# Side-chain requirements for a nanobody against a VapC family toxin

A largely helical surface that mixes hydrophobic and charged side chains poses a binder two problems at once. The binder must cover the nonpolar groups closely, and it must offer a partner to any polar group it takes away from water. The site examined here presents this mixture, with leucines and a phenylalanine among basic and acidic residues. It belongs to a type II toxin-antitoxin system VapC family toxin from Cytophagales, and the sequence used may represent a single domain.

Target sequence: MGTAYLLDTNAISKGLRGLFSEDGLAFFRSVVDTEANFSVITRIELLGFNPEDSKTEQTFQLFISEGYEYELTEEIVQATINLRKTVKIKLPDAIIAATALVHKMTLVSDNDTDFLRVPKLKYVNPARL

Starting binder, a 122-residue nanobody: QVQLQESGGGLVQAGGSLRLSCAAAGRTDRIVYMGWFRQAPGKEREFVGTMFWLGGFTYYADSVKGRFIISRDNAKNTVYLQMNSLKPEDTAVYYCAAKAGLRLLSGNYDYWGQGTQVTVSS

Modelled complex:
Amino acid sequence: MGTAYLLDTNAISKGLRGLFSEDGLAFFRSVVDTEANFSVITRIELLGFNPEDSKTEQTFQLFISEGYEYELTEEIVQATINLRKTVKIKLPDAIIAATALVHKMTLVSDNDTDFLRVPKLKYVNPARL
Amino acid sequence: QVQLQESGGGLVQAGGSLRLSCAAAGRTDRIVYMGWFRQAPGKEREFVGTMFWLGGFTYYADSVKGRFIISRDNAKNTVYLQMNSLKPEDTAVYYCAAKAGLRLLSGNYDYWGQGTQVTVSS
């Protein structure tokens, strides 16, 4: 049974832009080569950003088309509600964390401050590798 | 359609250096990776290294890591392969290749050049 990874917006943006160390980029590439998973919230955040160059936007669109998107199901909604009762965390991040918890995935992010406080969440920060 | 044109191949003594160029023309807006493969006589084509256009990060086969350097000219849609500390085992036809998808290790590059010969003599 292999590890499945869920990538948040910042991890995707930095990974595609080459903004991690060599070890972090190698990890990011291995995840993308296997299966890149992301929340519908991540699609909204990534494509809702208006970057200054069209190559960046085209690459983000390609990532979304090649990866696997997780929708906001009732199970994830309930997990998000419960999480926010116990952890002070912004709604988009709470949904992403809940998605990882419900689907038993390891979250890939650089937001240690919020995500290390989430109970039972498996977490990897490519910037610390 | 993307057309790739390699140049810079030749004969060089062991320990020497050589720089290959690959210029891309046509629908280059779709290229995500540009990189290099090589094929020695009687052997299968092998991956050498590649560059991700957006981020500029590079990935190399273990056999060339530390000796070969990929770079690019942002204005010319051109990727370079600087080959240092060359060995007779590096003798091969070197192919430029370009990929439209993000999966690096799947091995399916979409566009290929005709190749340029590199011969390293002892």

Residues are numbered sequentially along each chain, not by an antibody convention. All structures and binding effects described here are inferred by computation, and none is observed experimentally. Each design alters the best sequence so far, called the working design, and is compared with it.

At the start, the binder's CDR1 hydrogen-bonds to the target through the Ile31 backbone, which meets Lys55, and through Tyr33, which meets Arg29. In CDR2, Phe52 and Leu54 both lie against target Leu16 and Thr59. In CDR3, Leu102 rests on target Leu62, Phe63 and Glu66, while the backbone of Leu104 and Leu105 bonds to target Asp33.

## The CDR1 and CDR2 contacts

With R30S, predicted affinity improves greatly over the starting binder. Arg30 in CDR1 has no stable contact with the target, and the serine only grazes target Lys55 and Gln58. The neighbouring binder Asp29, however, now packs against Gln58 and hydrogen-bonds to it, while a few CDR2 contacts lapse. Removing a long, positive side chain near target Lys55 may let the loop settle closer. R30S enters the working design.

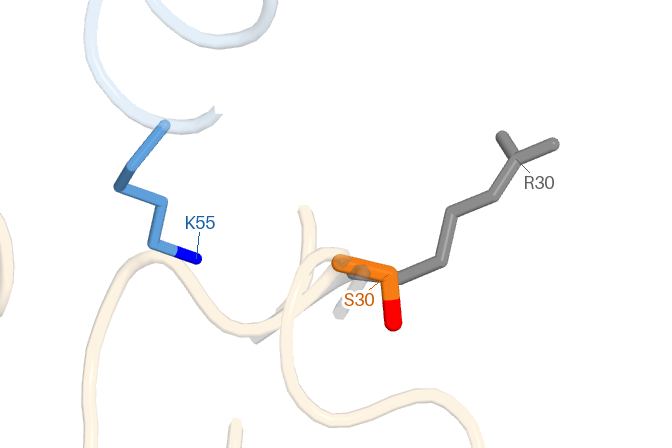
The R30S swap beside target Lys55, with the old side chain in gray, the new one in orange and target residues in blue. Each close-up shows one of several predicted models, with close polar atoms joined by dashes; the text counts only contacts that most of the models share.

Consider G55D, which is predicted to worsen binding. Gly55 in CDR2 only brushes the target from Leu16 to Gly18. The aspartate packs on Arg17 and Gly18, bonds to the Gly18 backbone and forms a salt bridge with target Arg29. Other contacts shift both ways, with binder Asp29 losing its packing on Gln58 and Trp53 its packing on Lys55. The contacts alone do not explain the decline, though the cost of dehydrating a carboxylate or of losing glycine's backbone freedom may outweigh the new bonds. The glycine stays.

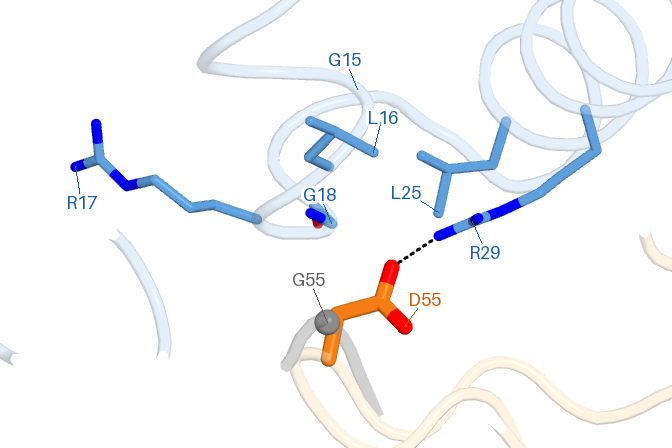
G55D with target Gly15 to Gly18, Leu25 and Arg29.

## The central contacts of CDR3 and CDR2

With G101E in place, the binder is predicted to underperform the working design by a wide margin. Gly101 in CDR3 lies lightly against target Leu62 and Glu66, and the variant cannot be placed on the target with confidence. A glutamate here would plausibly crowd the site and set one negative charge beside another.

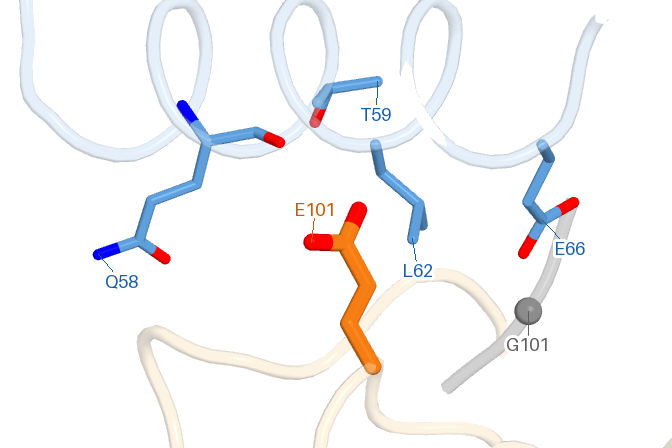
G101E overlaid on the earlier pose, with target Gln58, Thr59, Leu62 and Glu66.

The computed affinity of the L54T + L102G variant, set against the working design, comes out far behind. Binder Leu54 packs on target Leu16, Arg17, Thr56 and Thr59, and binder Leu102 covers Leu62, Phe63 and Glu66. No reliable pose remains after the swaps. Both remove hydrophobic surface from the interface, and their shares of the loss cannot be separated.

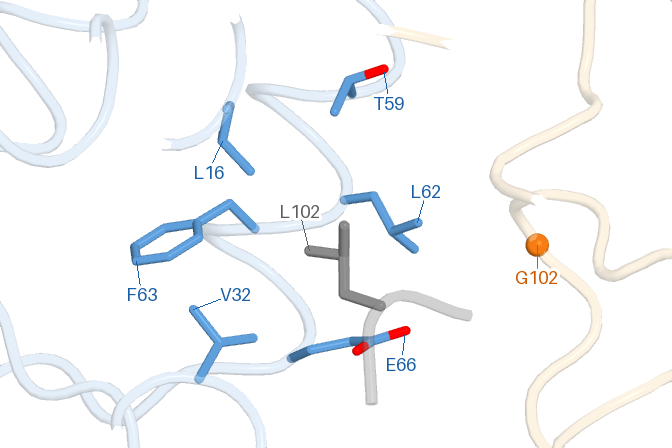
L102G overlaid on the earlier pose, with target Leu16, Val32, Thr59, Leu62, Phe63 and Glu66.

The L54I form of the binder is expected to grip the target much less tightly. Isoleucine matches leucine in size and is similarly hydrophobic, yet the model finds no convincing arrangement for the complex. Because isoleucine branches closer to the backbone, the result suggests that the space among target Leu16, Arg17, Thr56 and Thr59 selects for shape as well as hydrophobicity.

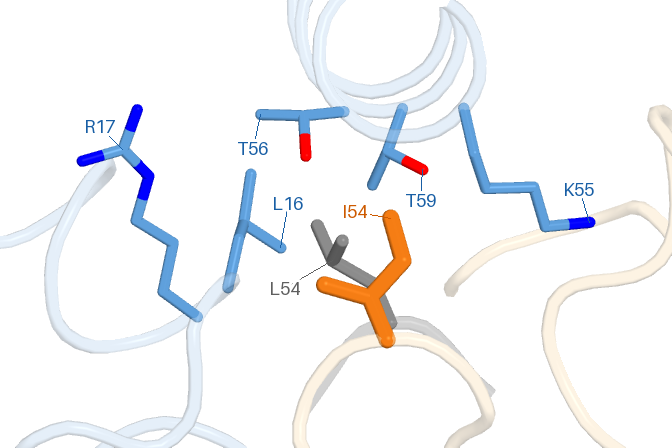
L54I with target Leu16, Arg17, Lys55, Thr56 and Thr59.

For G101L + R103G, predicted affinity is sharply diminished relative to the working design. Both CDR3 residues make only glancing contacts beforehand, Gly101 with target Leu62 and Glu66, and Arg103 with Val32 to Glu35 and Glu66. The variant has no dependable pose. Leucine may be too bulky for position 101, or the arginine's charge may be useful near the target's acidic residues; the pair does not distinguish these explanations.

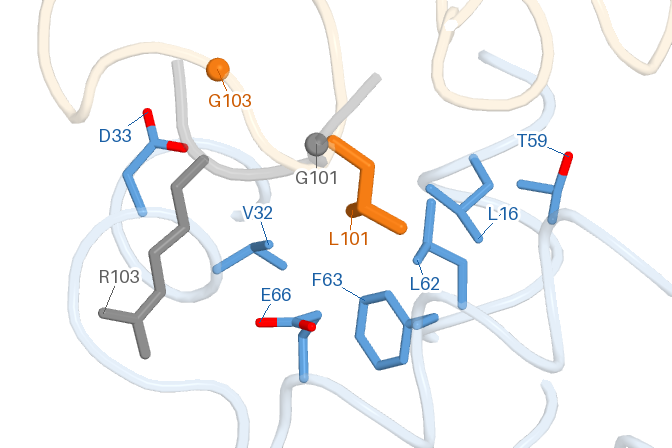
G101L + R103G with target Leu16, Val32, Asp33, Thr59, Leu62, Phe63 and Glu66.

## The polar partners of Glu66 and Asp33

Consider next G101S + L105Y, which is predicted to improve binding. Where Gly101 merely approaches target Glu66, serine hydrogen-bonds to it, a small hydroxyl donor being well suited to a carboxylate. Leu105 has only marginal contact with target Asp33 in the working design, whereas the tyrosine packs against it and bonds to it through the backbone. Either change could contribute, and both are carried forward.

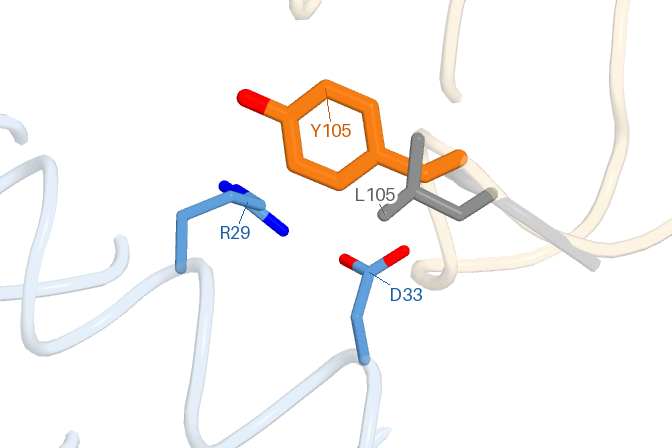
L105Y with target Arg29 and Asp33.

With L54Q + Y105L in place, the binder falls far short of the working design in the prediction. The swaps put a polar amide where Leu54 packs on target Leu16, Lys55, Thr56 and Thr59, and remove the ring that lies against target Asp33. No credible pose results. Leucine at 105 is compatible with a bound pose in earlier designs, so suspicion falls mainly on the glutamine, although it is not tested alone.

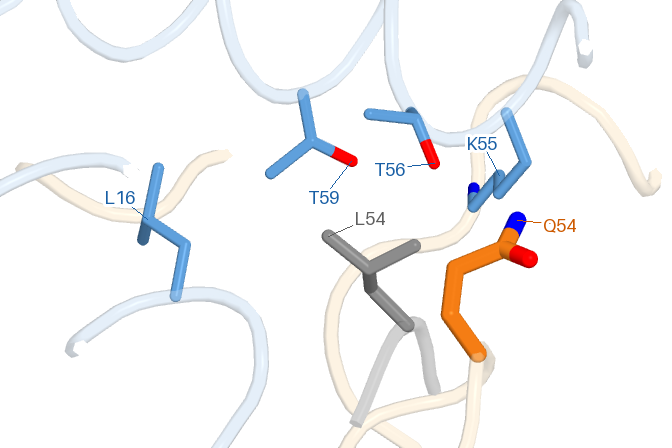
L54Q overlaid on the earlier pose, with target Leu16, Lys55, Thr56 and Thr59.

The modelled affinity of the Y33T + Y105F variant comes out far behind that of the working design. Binder Tyr33 hydrogen-bonds to target Arg29, but the shorter threonine holds no lasting contact. Phe105 preserves both the packing and the backbone bond at target Asp33, and binder Leu54 gains a contact with Arg17. The lost bond to Arg29 is therefore the likelier cause, though the phenylalanine cannot be cleared.

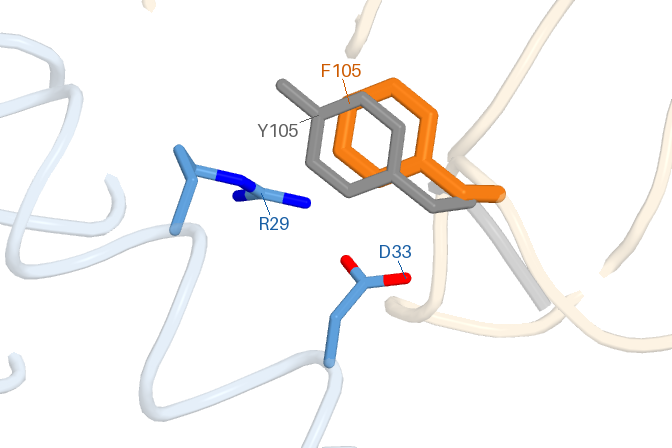
Y105F with target Arg29 and Asp33.

## The surfaces around Lys55 and Leu16

The D29E form of the binder is predicted to grip the target about as tightly as the working design. Aspartate and glutamate at this CDR1 position both pack on target Gln58 and bond to Lys55 through their backbone. A backbone bond need not depend on side-chain length, which may explain the tolerance. Asp29 is kept.

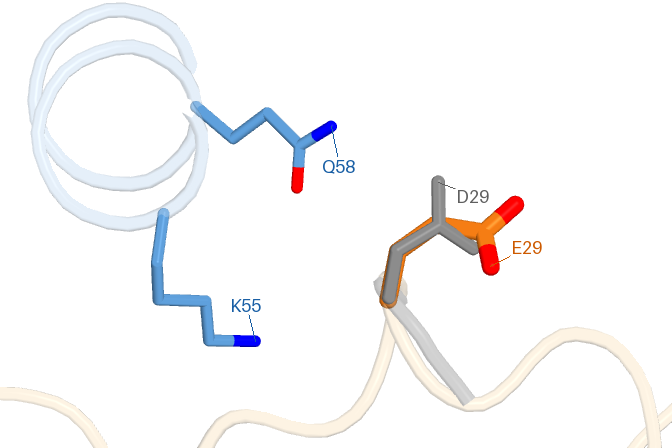
D29E with target Lys55 and Gln58.

For F52Y, computed affinity improves over the working design. Phe52 in CDR2 packs on target Leu16. Tyrosine keeps that contact, adds packing on target Arg29 and forms a hydrogen bond to the Leu16 backbone. The surroundings adjust: binder Leu54 trades Leu16 for Arg17, and binder Leu102 and Leu104 lose their contacts with Arg29. The added hydroxyl appears to satisfy a main-chain polar group while the ring continues to cover a hydrophobic one. F52Y joins the working design.

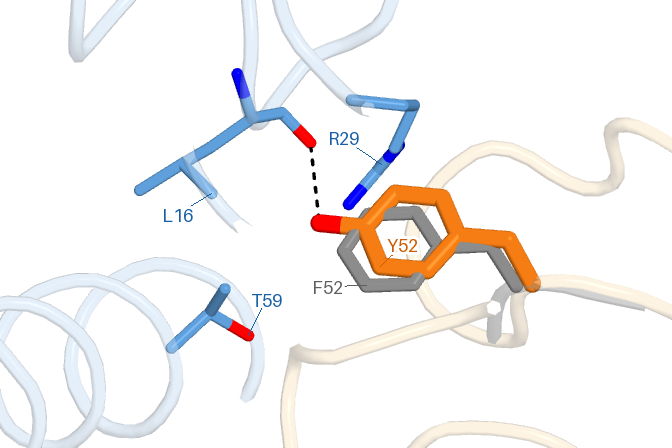
F52Y with target Leu16, Arg29 and Thr59.

Consider Y52R, which is expected to worsen binding severely. The tyrosine's packing on target Leu16 and Arg29 and its bond to the Leu16 backbone give way to a complex with no well-defined pose. Arginine can donate hydrogen bonds, but it lacks the aromatic ring shared by phenylalanine and tyrosine, and its charge is probably unwelcome beside Arg29.

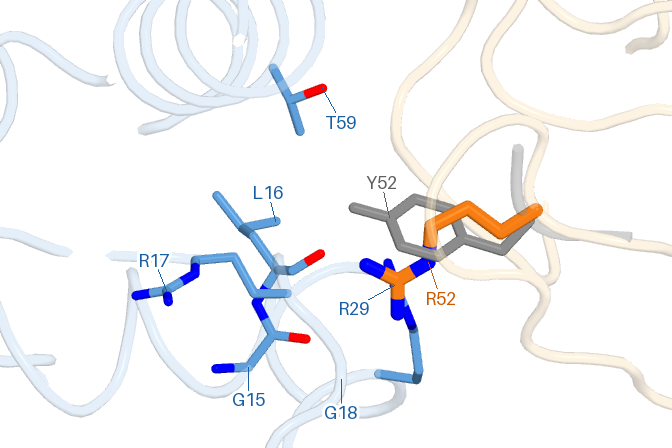
Y52R overlaid on the earlier pose, with target Gly15 to Gly18, Arg29 and Thr59.

## The contacts of the three loops with Glu66, Lys55, Arg29 and Leu16

With S101A in place, the binder is predicted to underperform the working design substantially. The swap removes only the hydroxyl that bonds to target Glu66, yet the pose is no longer reliable. Since glycine supports a pose in earlier designs, the missing bond may not be the whole explanation. A side chain in this spot may be tolerated only if it is small and compensates for approaching the carboxylate by bonding to it.

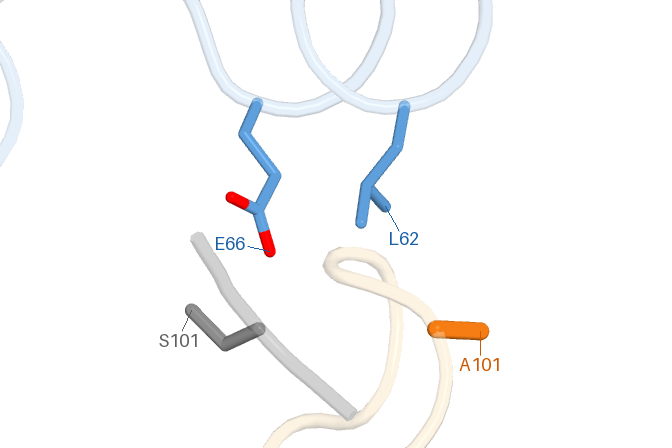
S101A overlaid on the earlier pose, with target Leu62 and Glu66.

The predicted affinity of the S30G variant, set against the working design, comes out roughly even. Serine and glycine both make only slight contact with target Lys55. This suggests that the earlier benefit of R30S comes from removing the arginine, with little owed to the serine hydroxyl. Ser30 remains.

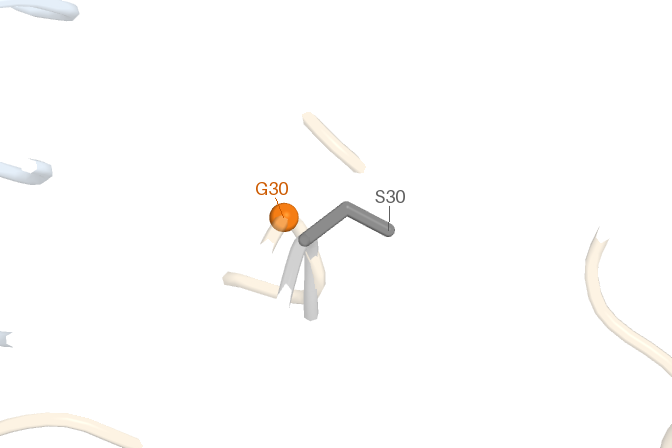
S30G, with no target residue near enough to be drawn.

The Y33Q form of the binder grips the target far less tightly in the model. Binder Tyr33 supplies a hydrogen bond to target Arg29, and with glutamine no trustworthy pose is found. Glutamine could in principle accept such a bond, so the reach or rigidity of the tyrosine probably matters too. That reading also fits the earlier design containing threonine here.

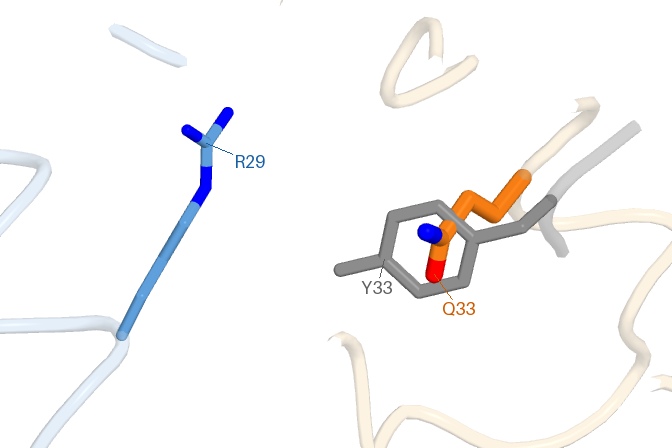
Y33Q with target Arg29.

For L54S + S101L, modelled affinity is greatly diminished relative to the working design. Leu54 packs on target Arg17, Lys55, Thr56 and Thr59, and Ser101 bonds to Glu66; the variant yields no secure placement. In effect the two positions exchange residues, which probably leaves a gap at one and nonpolar bulk against a charge at the other. Either could account for the result.

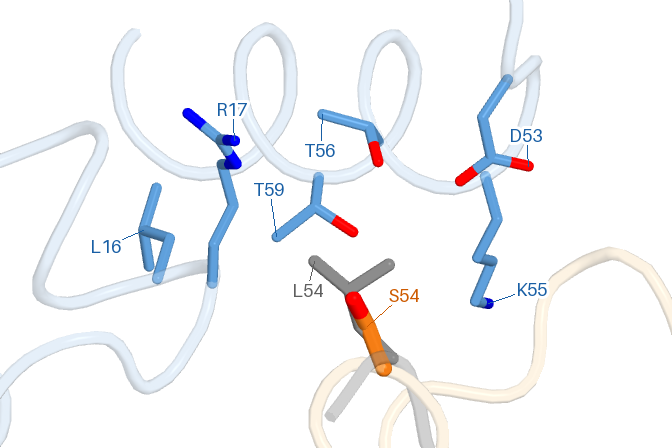
L54S overlaid on the earlier pose, with target Leu16, Arg17, Asp53, Lys55, Thr56 and Thr59.

Consider S101F + L102I, which the calculation expects to weaken binding drastically. The swaps replace the hydroxyl partner of target Glu66 with a large ring and reshape the leucine that covers target Leu16, Leu62 and Phe63. The complex has no confidently modelled arrangement. Given the other results at position 101, phenylalanine could suffice to explain this, so little can be concluded about isoleucine at 102.

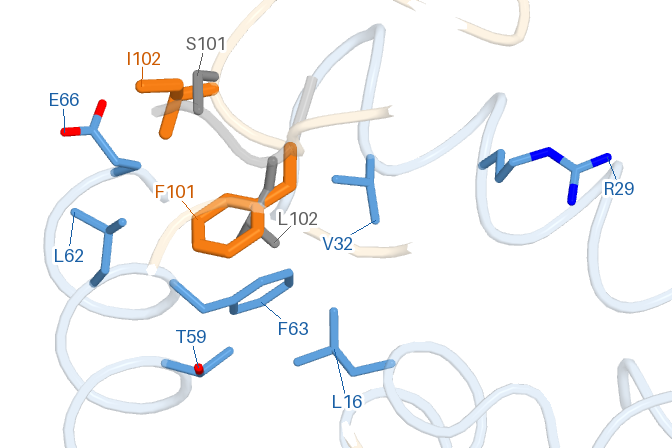
S101F + L102I with target Leu16, Arg29, Val32, Thr59, Leu62, Phe63 and Glu66.

With Y52D + L102H in place, the binder is predicted to trail far behind the working design. Tyr52 and Leu102 both pack on target Leu16, and Leu102 also reaches Leu62 and Phe63 while its backbone bonds to Glu66. The model cannot seat the variant reliably. Both replacements are more polar and presumably suit this hydrophobic surface poorly, but their effects are not separated.

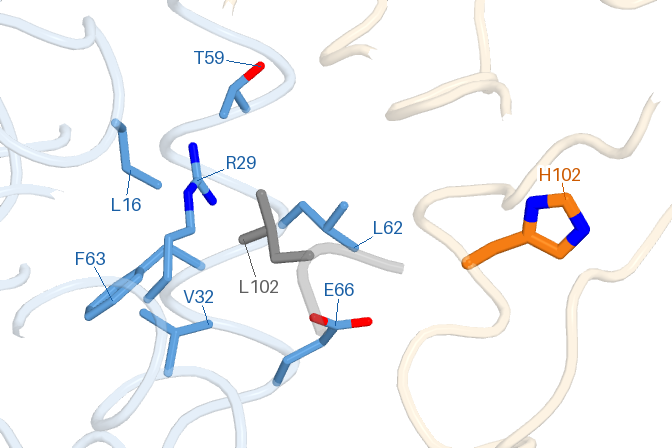
L102H overlaid on the earlier pose, with target Leu16, Arg29, Val32, Thr59, Leu62, Phe63 and Glu66.

## The interface as a whole

The best design overall carries R30S + F52Y + G101S + L105Y. It is predicted to bind far better than the starting nanobody, although its interface is modelled with only moderate confidence.

Final sequence: QVQLQESGGGLVQAGGSLRLSCAAAGRTDSIVYMGWFRQAPGKEREFVGTMYWLGGFTYYADSVKGRFIISRDNAKNTVYLQMNSLKPEDTAVYYCAAKASLRLYSGNYDYWGQGTQVTVSS

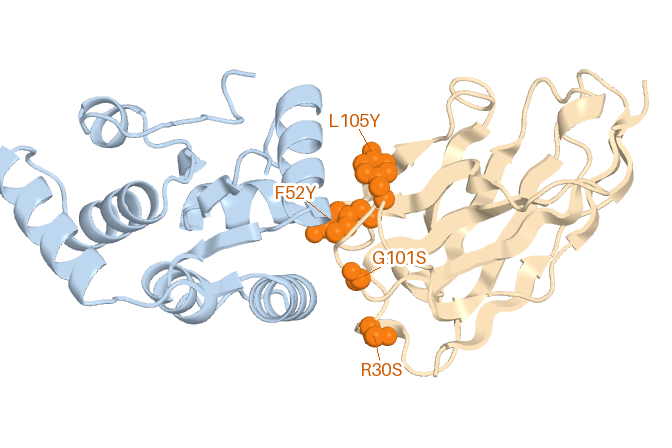
The final complex, with the target in pale blue, the binder in pale orange and side chains that differ from the start as orange spheres.

The predictions favor a binder that covers the target's hydrophobic surface with closely fitting side chains. Leucine at binder position 54 lies against target Arg17, Lys55, Thr56 and Thr59, and even its isomer is a poor substitute. Leucine at 102 covers target Leu16, Leu62 and Phe63, though it is only ever replaced alongside another swap. Position 52 suits an aromatic ring, preferably tyrosine, which can also bond to the target's Leu16 backbone.

Around this core, the predictions favor neutral hydroxyl partners for the target's charges: binder Tyr33 for Arg29 and binder Ser101 for Glu66. Backbone bonds complete the interface, from binder residues 29 and 31 to target Lys55 and from residues 104 to 106 to target Asp33. Tyrosine at 105 is favored in combination with Ser101. Position 29 accepts either acidic residue, and position 30 suits serine or glycine.

The predictions argue against arginine at binder positions 30 and 52, shorter polar replacements for Tyr33, and acidic or nonpolar side chains at 101. They also favor glycine over aspartate at binder position 55, where an added salt bridge accompanies weaker computed binding.